The target was ribosome maturation factor RimM from Rhodococcus jostii.

Target sequence: MELVVGRVAKSHGIKGEIVVEVRTDEPEDRFAVGAVLRGHKPREQTVSTYTVEAARDHSGRLLLRLEGVSDRTAADALRGTLFVIDSAELEPSDDPDEFYDHELEGLSVRLADGTEVGTVIEVLHSAAGELLSIRRAGDQSGELLVPFVAAIVTSVSVADGVALIDPPEGLLDPDFGESADGK

Starting nanobody, numbered sequentially along the chain: AVQLQASGGGFVQPGGSLRLSCAASGFTFDIYYMNWFRQAPGKEREFVSEIDSDGIDTYYADSVKGRFTISRDNSKNTVYLQMNSLRAEDTATYYCAKIDYIGIPGIGIAYWGQGTQVTVSS

Co-folded model of the target and the binder:
Amino acid sequence: MELVVGRVAKSHGIKGEIVVEVRTDEPEDRFAVGAVLRGHKPREQTVSTYTVEAARDHSGRLLLRLEGVSDRTAADALRGTLFVIDSAELEPSDDPDEFYDHELEGLSVRLADGTEVGTVIEVLHSAAGELLSIRRAGDQSGELLVPFVAAIVTSVSVADGVALIDPPEGLLDPDFGESADGK
Amino acid sequence: AVQLQASGGGFVQPGGSLRLSCAASGFTFDIYYMNWFRQAPGKEREFVSEIDSDGIDTYYADSVKGRFTISRDNSKNTVYLQMNSLRAEDTATYYCAKIDYIGIPGIGIAYWGQGTQVTVSS
């Protein structure tokens, strides 16, 4: 399972520094000098690696310098890059039967341990396949999108009205999806 | 809070053009990808186009490629969709979206705007 630990927000200065929005509670470990980061753009499958040359705090933001990223042009090319750890193999759901959209809408979405995530409110079509749109439990803004694939949606029971998911760690954090903007 | 206001829809004859706009507020616009989706009556909402944070990389559904152009103006916090050579099948409510992606592929948090209606009829 792939977990996002940071996102490149923008370039800083003219010598290749990037501002990173931190998505991990261990930034000192994940972005230490010498660390090798895996990164990709949201809609791209090519994963590149980057080695941290320098890391510093500037006004409450993490600034990184990466090997080979030494000017503003190179840093600007990294905007929107997601830094990730571990990757799960993603497979389409091969459950026993196809599901109609109306059968998926209204299902209670839970983690394997029973923790409530939310309710499926819509099925979307994208270039990469079907996505479940989920209204999360509580007063959370935005809609959670998950691919309808076996690696993420591990079971579906229309009879019980439940779908189980195995999402990235941190999904239920109240700040999930807002920390990049709310600061 | 994230706010997205789509506008510019209307009635148009086949072969015509419209330009949609989406004004954004409540987030740092110039570091996020922006999207257009559309939904025809009785159909699932479907991807139309996406643009990266600086406007360099653009992506299109096959059904609109070559006819639609997405662009953005980061100084005005606005994303646009220029729709040319419109067809009856382009009739839909068009929504702009901010999608905060989480890993590969497709896990994220979507924030939707109010839609704007595009109707293409002879």

All structures were computed, and the effect of each substitution was inferred from those predictions rather than measured.

The first candidate combined T28K in CDR1 with I107Y in CDR3. T28 had only grazed target D181, while I107 lay against target P147 and I152. The modelled interaction got weaker, and the starting design remained the parent. K28 found no lasting partner, and Y107 reached further, to target P167, P168 and L171, but the binder shifted and its F47 lost a backbone hydrogen bond to target H125. The ring may have been too bulky, although neither substitution was tested alone.

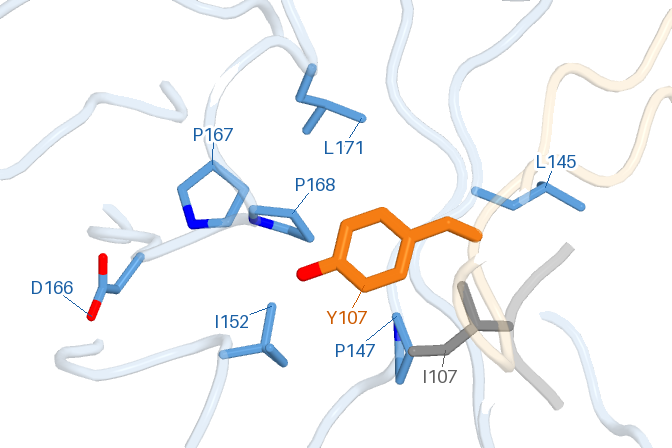
I107Y is shown near target P147, I152, P168 and L171, with the old side chain gray, the new one orange and target residues blue. Here and below, any dashes link polar atoms that lie close in one sampled model; some don't hold up in repeat predictions, and the text doesn't count them.

I102F and G108S came next, both in CDR3. I102 had rested on target P168 and F176, and G108 shared a backbone hydrogen bond with target L145. Predicted affinity fell sharply. The binder could not be placed reliably, leaving no contacts to show which substitution was responsible.

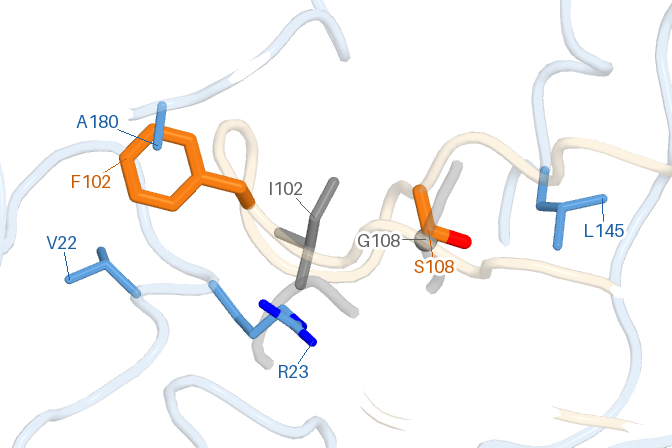
I102F and G108S appear with target V22, R23, L145 and A180, with the parent laid onto the new pose.

I109K put a charge on a CDR3 residue that had contacted target G142, L144 and F176. It was predicted to impair binding. The lysine kept those neighbours and added a salt bridge to target D139 and a hydrogen bond to S141, but binder R45 stopped packing against target E122 and L124. The polar gains probably did not repay the loss of a branched hydrophobic side chain.

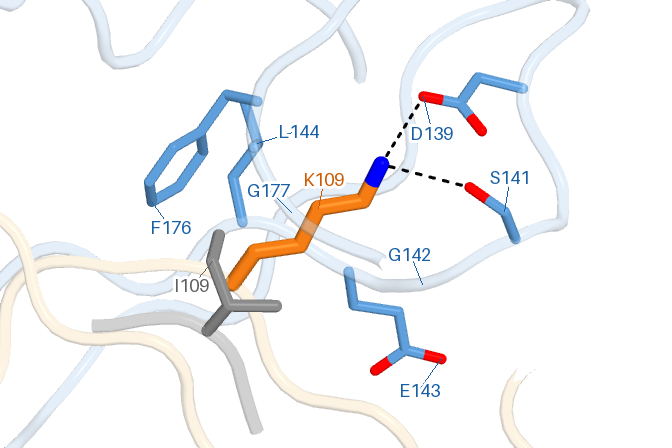
I109K is shown among target D139, S141, G142, L144 and F176.

Another candidate paired I102F with G108A, again changing the residue on target P168 and F176 and the glycine bonded to target L145. It was expected to be a much weaker binder. No dependable pose emerged. Even a methyl group might crowd the backbone pairing at position 108, but the shared I102F could equally have explained both results.

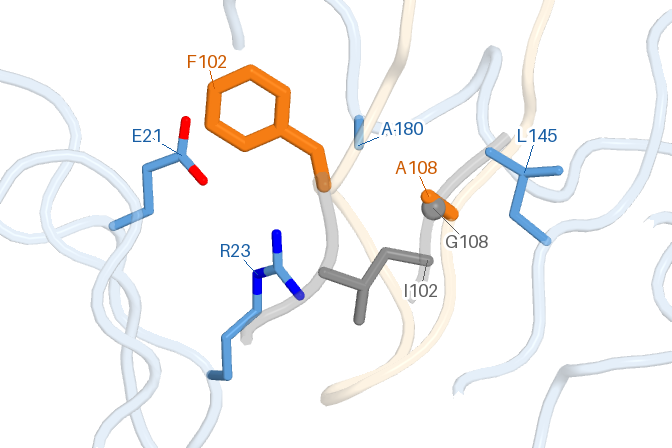
I102F and G108A appear with target E21, R23, L145 and A180, with the parent overlaid on the new pose.

F29D replaced a CDR1 phenylalanine that had no stable contact with the target. Predicted affinity rose slightly, and this candidate became the parent. D29 had no partner either, but binder I31, F37 and F47 gained packing on target R7, L124 and S126, respectively. Any benefit was probably indirect, perhaps through the way CDR1 settled.

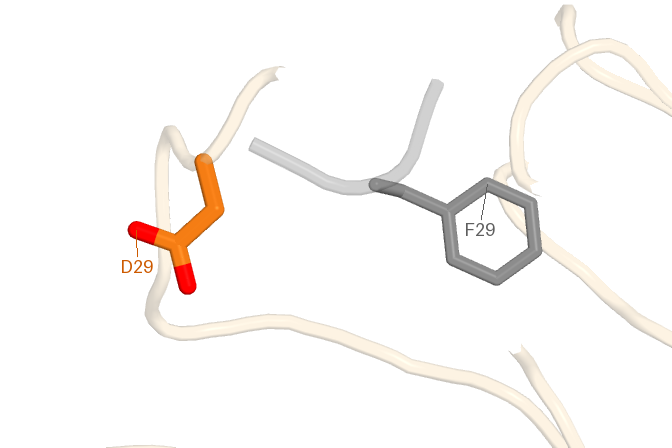
F29D is shown with the parent laid onto the new pose and no target residue near enough to draw.

I31Y and Y33F changed two CDR1 residues that had touched target R7 and P42, respectively. The modelled interaction stayed about the same, and the parent was kept. Y31 hydrogen-bonded to target R7 and packed against it and E21, while F33 made only glancing contacts. In the shifted pose, binder D30 gained a salt bridge to target R61 and binder E50 lost one to target R43, so gains and losses may have cancelled.

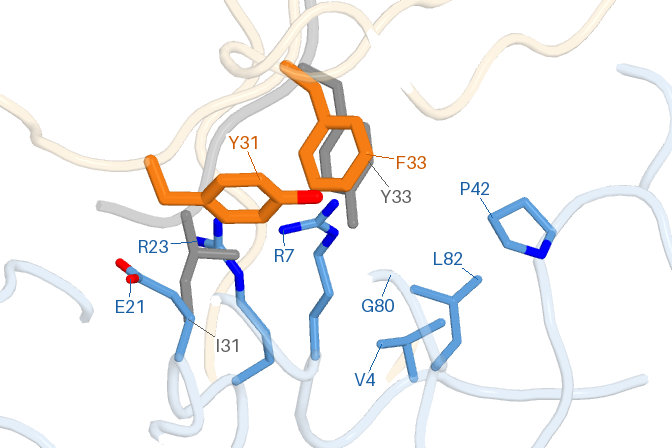
I31Y and Y33F are shown near target R7, E21, R23 and P42.

Y33F alone removed the hydroxyl from the ring lying on target P42. Predicted affinity was essentially unchanged, and the substitution was not carried forward. F33 still rested on that proline, suggesting that the ring was sufficient in this parent.

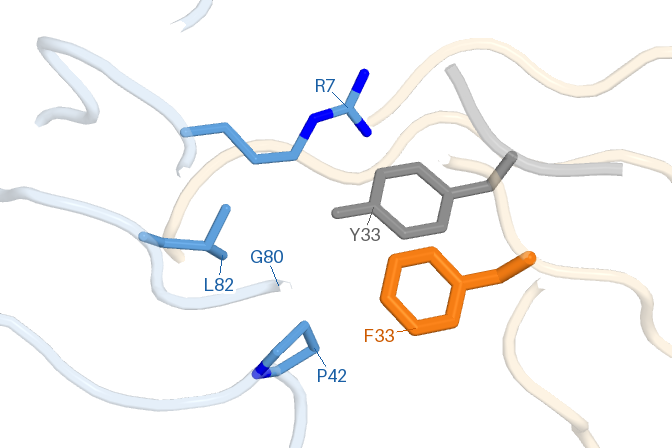
Y33F is shown with target R7, P42, G80 and L82.

Y111Q replaced the tyrosine at the end of CDR3, which had lain against target S141 and G142. The modelled interaction weakened. Glutamine stayed against target G142 and hydrogen-bonded to S141 and S179, but the binder moved, and its I31, Y33 and F37 came away from target R7, P42 and L124. The flat ring may have steadied the pose better than a flexible amide could.

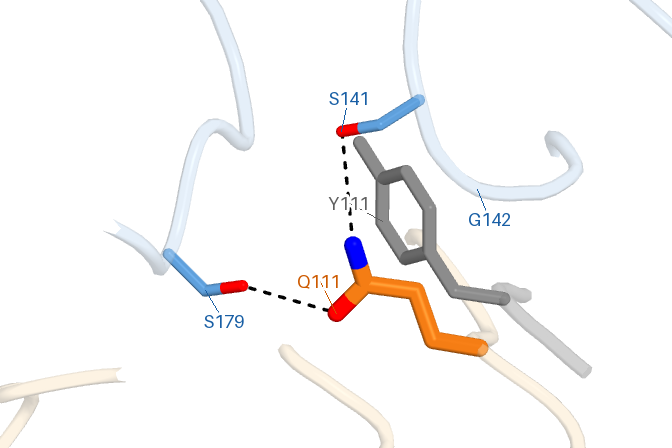
Y111Q is shown with target S141, G142 and S179.

In CDR2, D57Y and Y59D exchanged an acid and an aromatic residue. D57 had brushed target K41 and R79, and Y59 had brushed target K41 and R43. The candidate was expected to bind about as well as the parent, which stayed. Y57 packed against target K41, P42 and G80, whereas D59 held no lasting contact. Perhaps the new packing merely offset what the exchange removed.

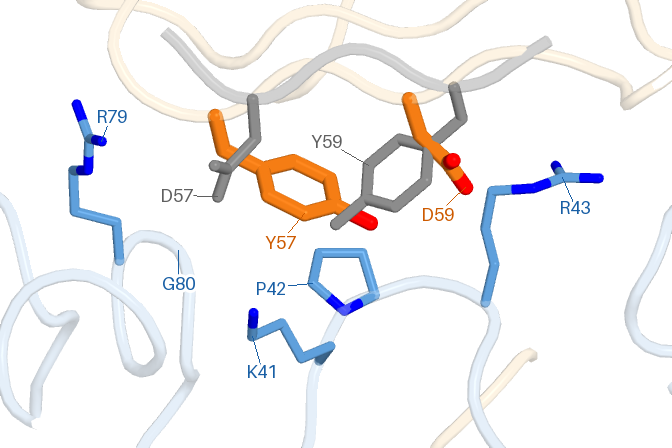
D57Y and Y59D are shown beside target K41, P42, R43, R79 and G80.

I104G and I107R altered two CDR3 isoleucines, the first touching target L90 and I152, the second target P147, I152 and P168. The modelled interaction got far weaker. The binder's placement became uncertain, plausibly because one hydrophobic side chain had been removed and another replaced by a charge facing a nonpolar patch.

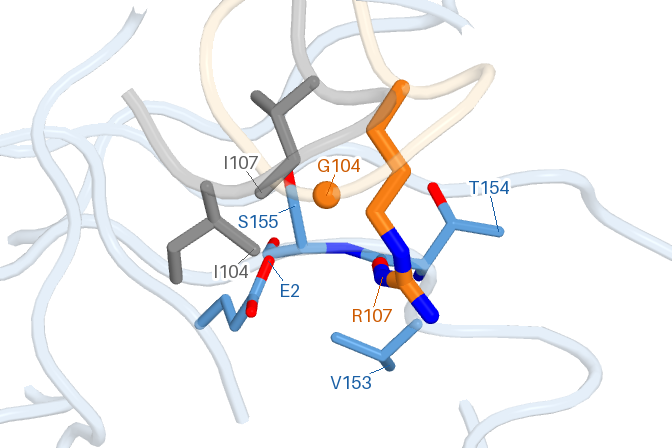
I104G and I107R appear with target E2, V153, T154 and S155, with the parent laid onto the new pose.

A110K lengthened a CDR3 residue that had shared a backbone hydrogen bond with target E143 and sat against L145. It was predicted to impair binding severely. No trustworthy pose was found. As the only substitution, the lysine accounted for the loss, probably because a long, charged side chain did not fit where the two backbones ran close together.

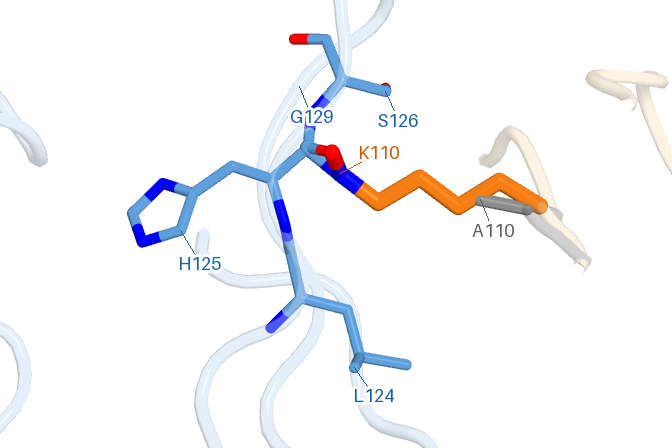
A110K appears with target L124, H125, S126 and G129, with the parent overlaid on the new pose.

D100E and I104L were tried together in CDR3. D100 had no regular partner on the target, while I104 touched target L90 and I152. Predicted affinity fell. E100 only skimmed target G177, E178 and S179, and L104 lay on target P168, L171 and F176. The pose changed, taking binder I31 and Y33 off target R7 and P42. Either substitution could have reshaped the loop.

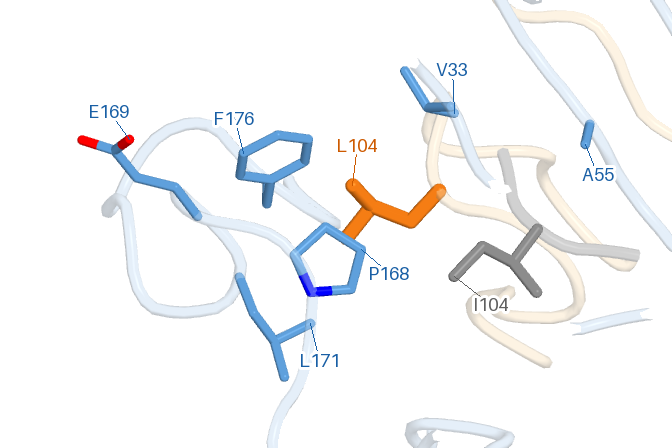
I104L is shown near target P168, E169, L171 and F176, with the parent laid onto the new pose.

I107L moved the branch point of the CDR3 side chain lying on target P147, I152 and P168. The modelled interaction got slightly stronger, and the candidate became the parent, carrying F29D with it. L107 kept target P147 and P168 and traded I152 for V146. Leucine may have fitted this nonpolar surface a little better, though the contacts did not clearly explain the gain: binder Y101 also lost a hydrogen bond to target R43, and binder I102 left target L171.

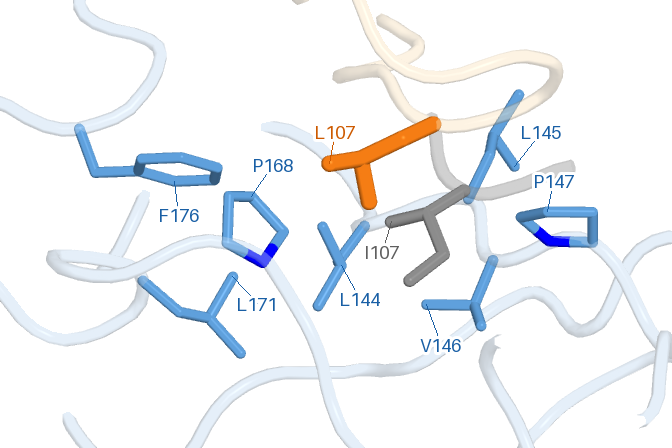
I107L is shown among target V146, P147, P168 and L171.

G108I and I109K changed adjacent CDR3 residues, the glycine paired with the backbone of target L145 and the isoleucine resting on target G142 and L144. The result was expected to be a far weaker binder. Its position on the target could not be established. I109K alone had been less damaging in an earlier parent, which suggested that a bulky residue at 108 added to the harm.

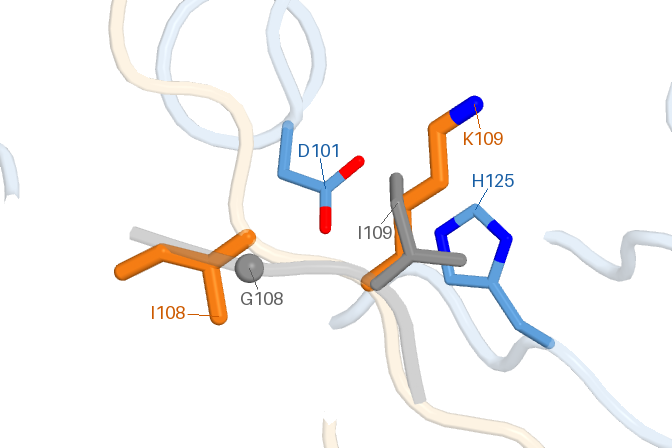
G108I and I109K appear with target D101 and H125, with the parent overlaid on the new pose.

K98R and G106V altered two CDR3 residues with only light contacts, K98 with target S179 and G106 with target L131, L145, V146 and P147. Predicted affinity fell steeply. There was no reliable pose to explain why. The loop may have needed glycine to turn after binder P105, although an effect of the arginine could not be excluded.

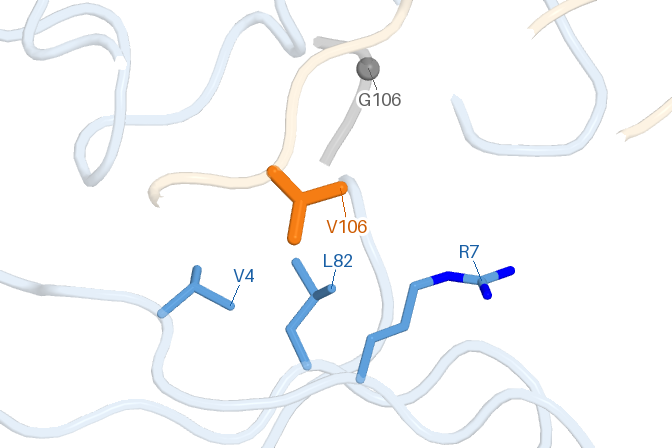
G106V appears with target V4, R7 and L82, with the parent laid onto the new pose.

L107F placed a ring where leucine had met target V146, P147 and P168. The substitution was predicted to impair binding. F107 kept those contacts and added target I152 and L171, but the binder shifted, much as it had with tyrosine there. An aromatic side chain seemed too large to fit without moving the rest of the interface.

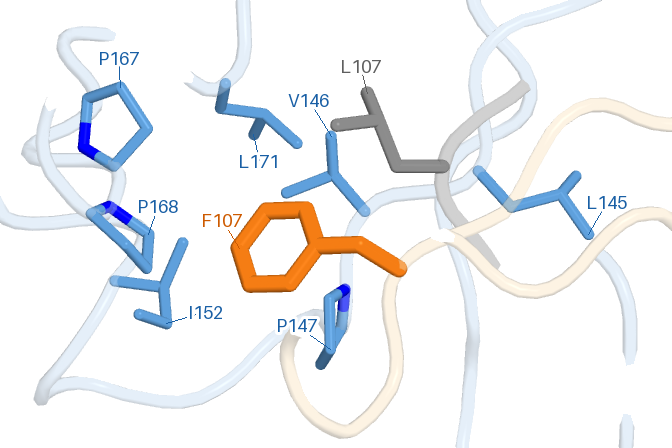
L107F is shown with target V146, P147, I152, P168 and L171.

F27L in CDR1 was combined with E50D in CDR2. F27 had grazed target S179 and A180, and E50 had no persistent target contact in this parent. The candidate was expected to be a stronger binder and became the parent. L27 made no stable contact, while D50 formed a salt bridge with target R43. Binder D57 also paired with R43, and binder Y59 settled against target A127. The shorter acid may have helped arrange CDR2 around the arginine, though this comparison could not separate the two substitutions.

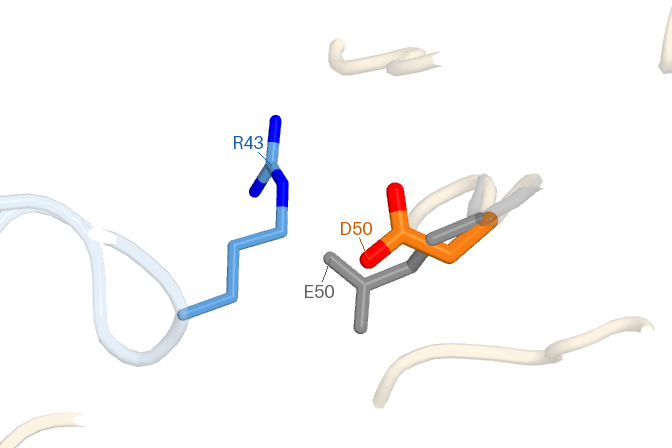
E50D is shown with target R43, with the parent overlaid on the new pose.

D50E restored the longer acid at the position paired with target R43, leaving L27 in place. The modelled interaction got much weaker. E50 still formed the salt bridge and packed against the arginine, but binder E46 and F47 lost packing on target H125 and A127. Aspartate therefore mattered in this background, probably because its shorter reach let the salt bridge and those framework contacts form together.

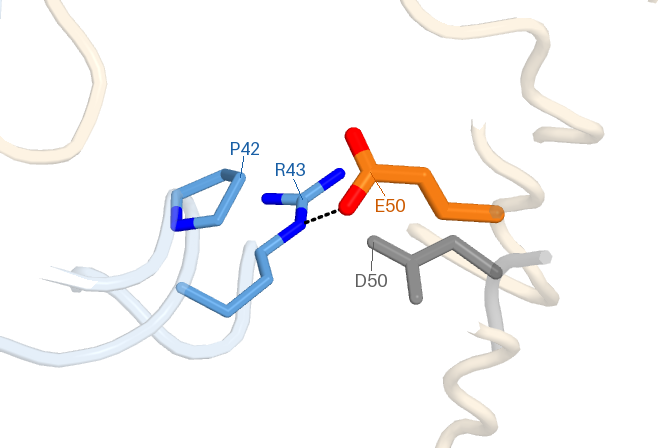
D50E is shown beside target P42 and R43.

D50E was also paired with I56S, changing the acid bound to target R43 and a CDR2 isoleucine with no lasting target contact. Predicted affinity fell. S56 made a backbone hydrogen bond to target R79, but E50 had no stable partner, and in the shifted pose binder Y33 and E46 left target P42 and H125. This was consistent with a preference for aspartate at 50, although I56S was never tested alone.

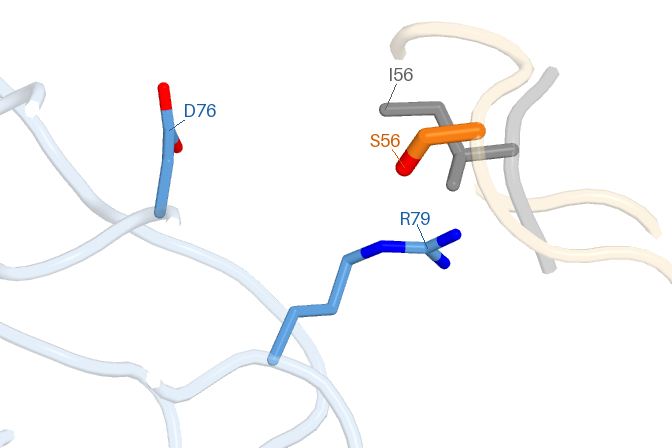
I56S is shown with target D76 and R79.

The best design carried F27L, F29D, E50D and I107L. It was expected to be a far stronger binder than the starting nanobody, and its interface was predicted with moderate confidence.

Final sequence: AVQLQASGGGFVQPGGSLRLSCAASGLTDDIYYMNWFRQAPGKEREFVSDIDSDGIDTYYADSVKGRFTISRDNSKNTVYLQMNSLRAEDTATYYCAKIDYIGIPGLGIAYWGQGTQVTVSS

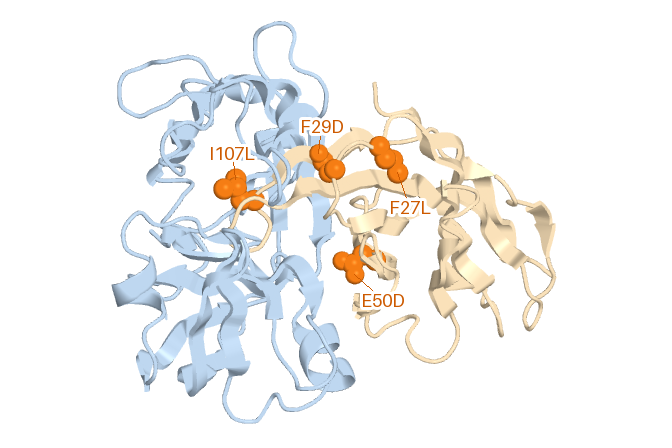
The whole final complex is shown with the target pale blue, the binder pale orange and the side chains that differ from the start as orange spheres.

Overall, the predictions favored a binder whose CDR3 paired backbone to backbone with the target strand from E143 to L145. That called for small residues, G108 and A110, alternating with hydrophobic I109 and aromatic Y111. Lysine at 109 or 110 and glutamine at 111 were each disfavored. Every candidate that replaced G106 or G108 lost much of its predicted affinity, though always alongside a second substitution.

The target's nonpolar surface around V146, P147, I152, P168 and F176 was best served by aliphatic side chains at binder positions 102, 104 and 107. At 107, leucine was slightly preferred to isoleucine, while candidates with a ring or a charge there fared worse. The framework supplied another part of the interface, with binder R45 and F47 bonded to the backbone of target H125 and binder W112 lying against target L124 and E143.

Opposite the target's basic K41, R43 and R79, the best model placed CDR2 aspartates at 50, 52, 54 and 57. Length mattered at 50, where the predictions favored aspartate over glutamate. CDR1 was more tolerant, accepting either tyrosine or phenylalanine at 33 against target P42. Added contacts were a poor guide when they came with a shifted pose, since no such candidate was predicted to improve binding.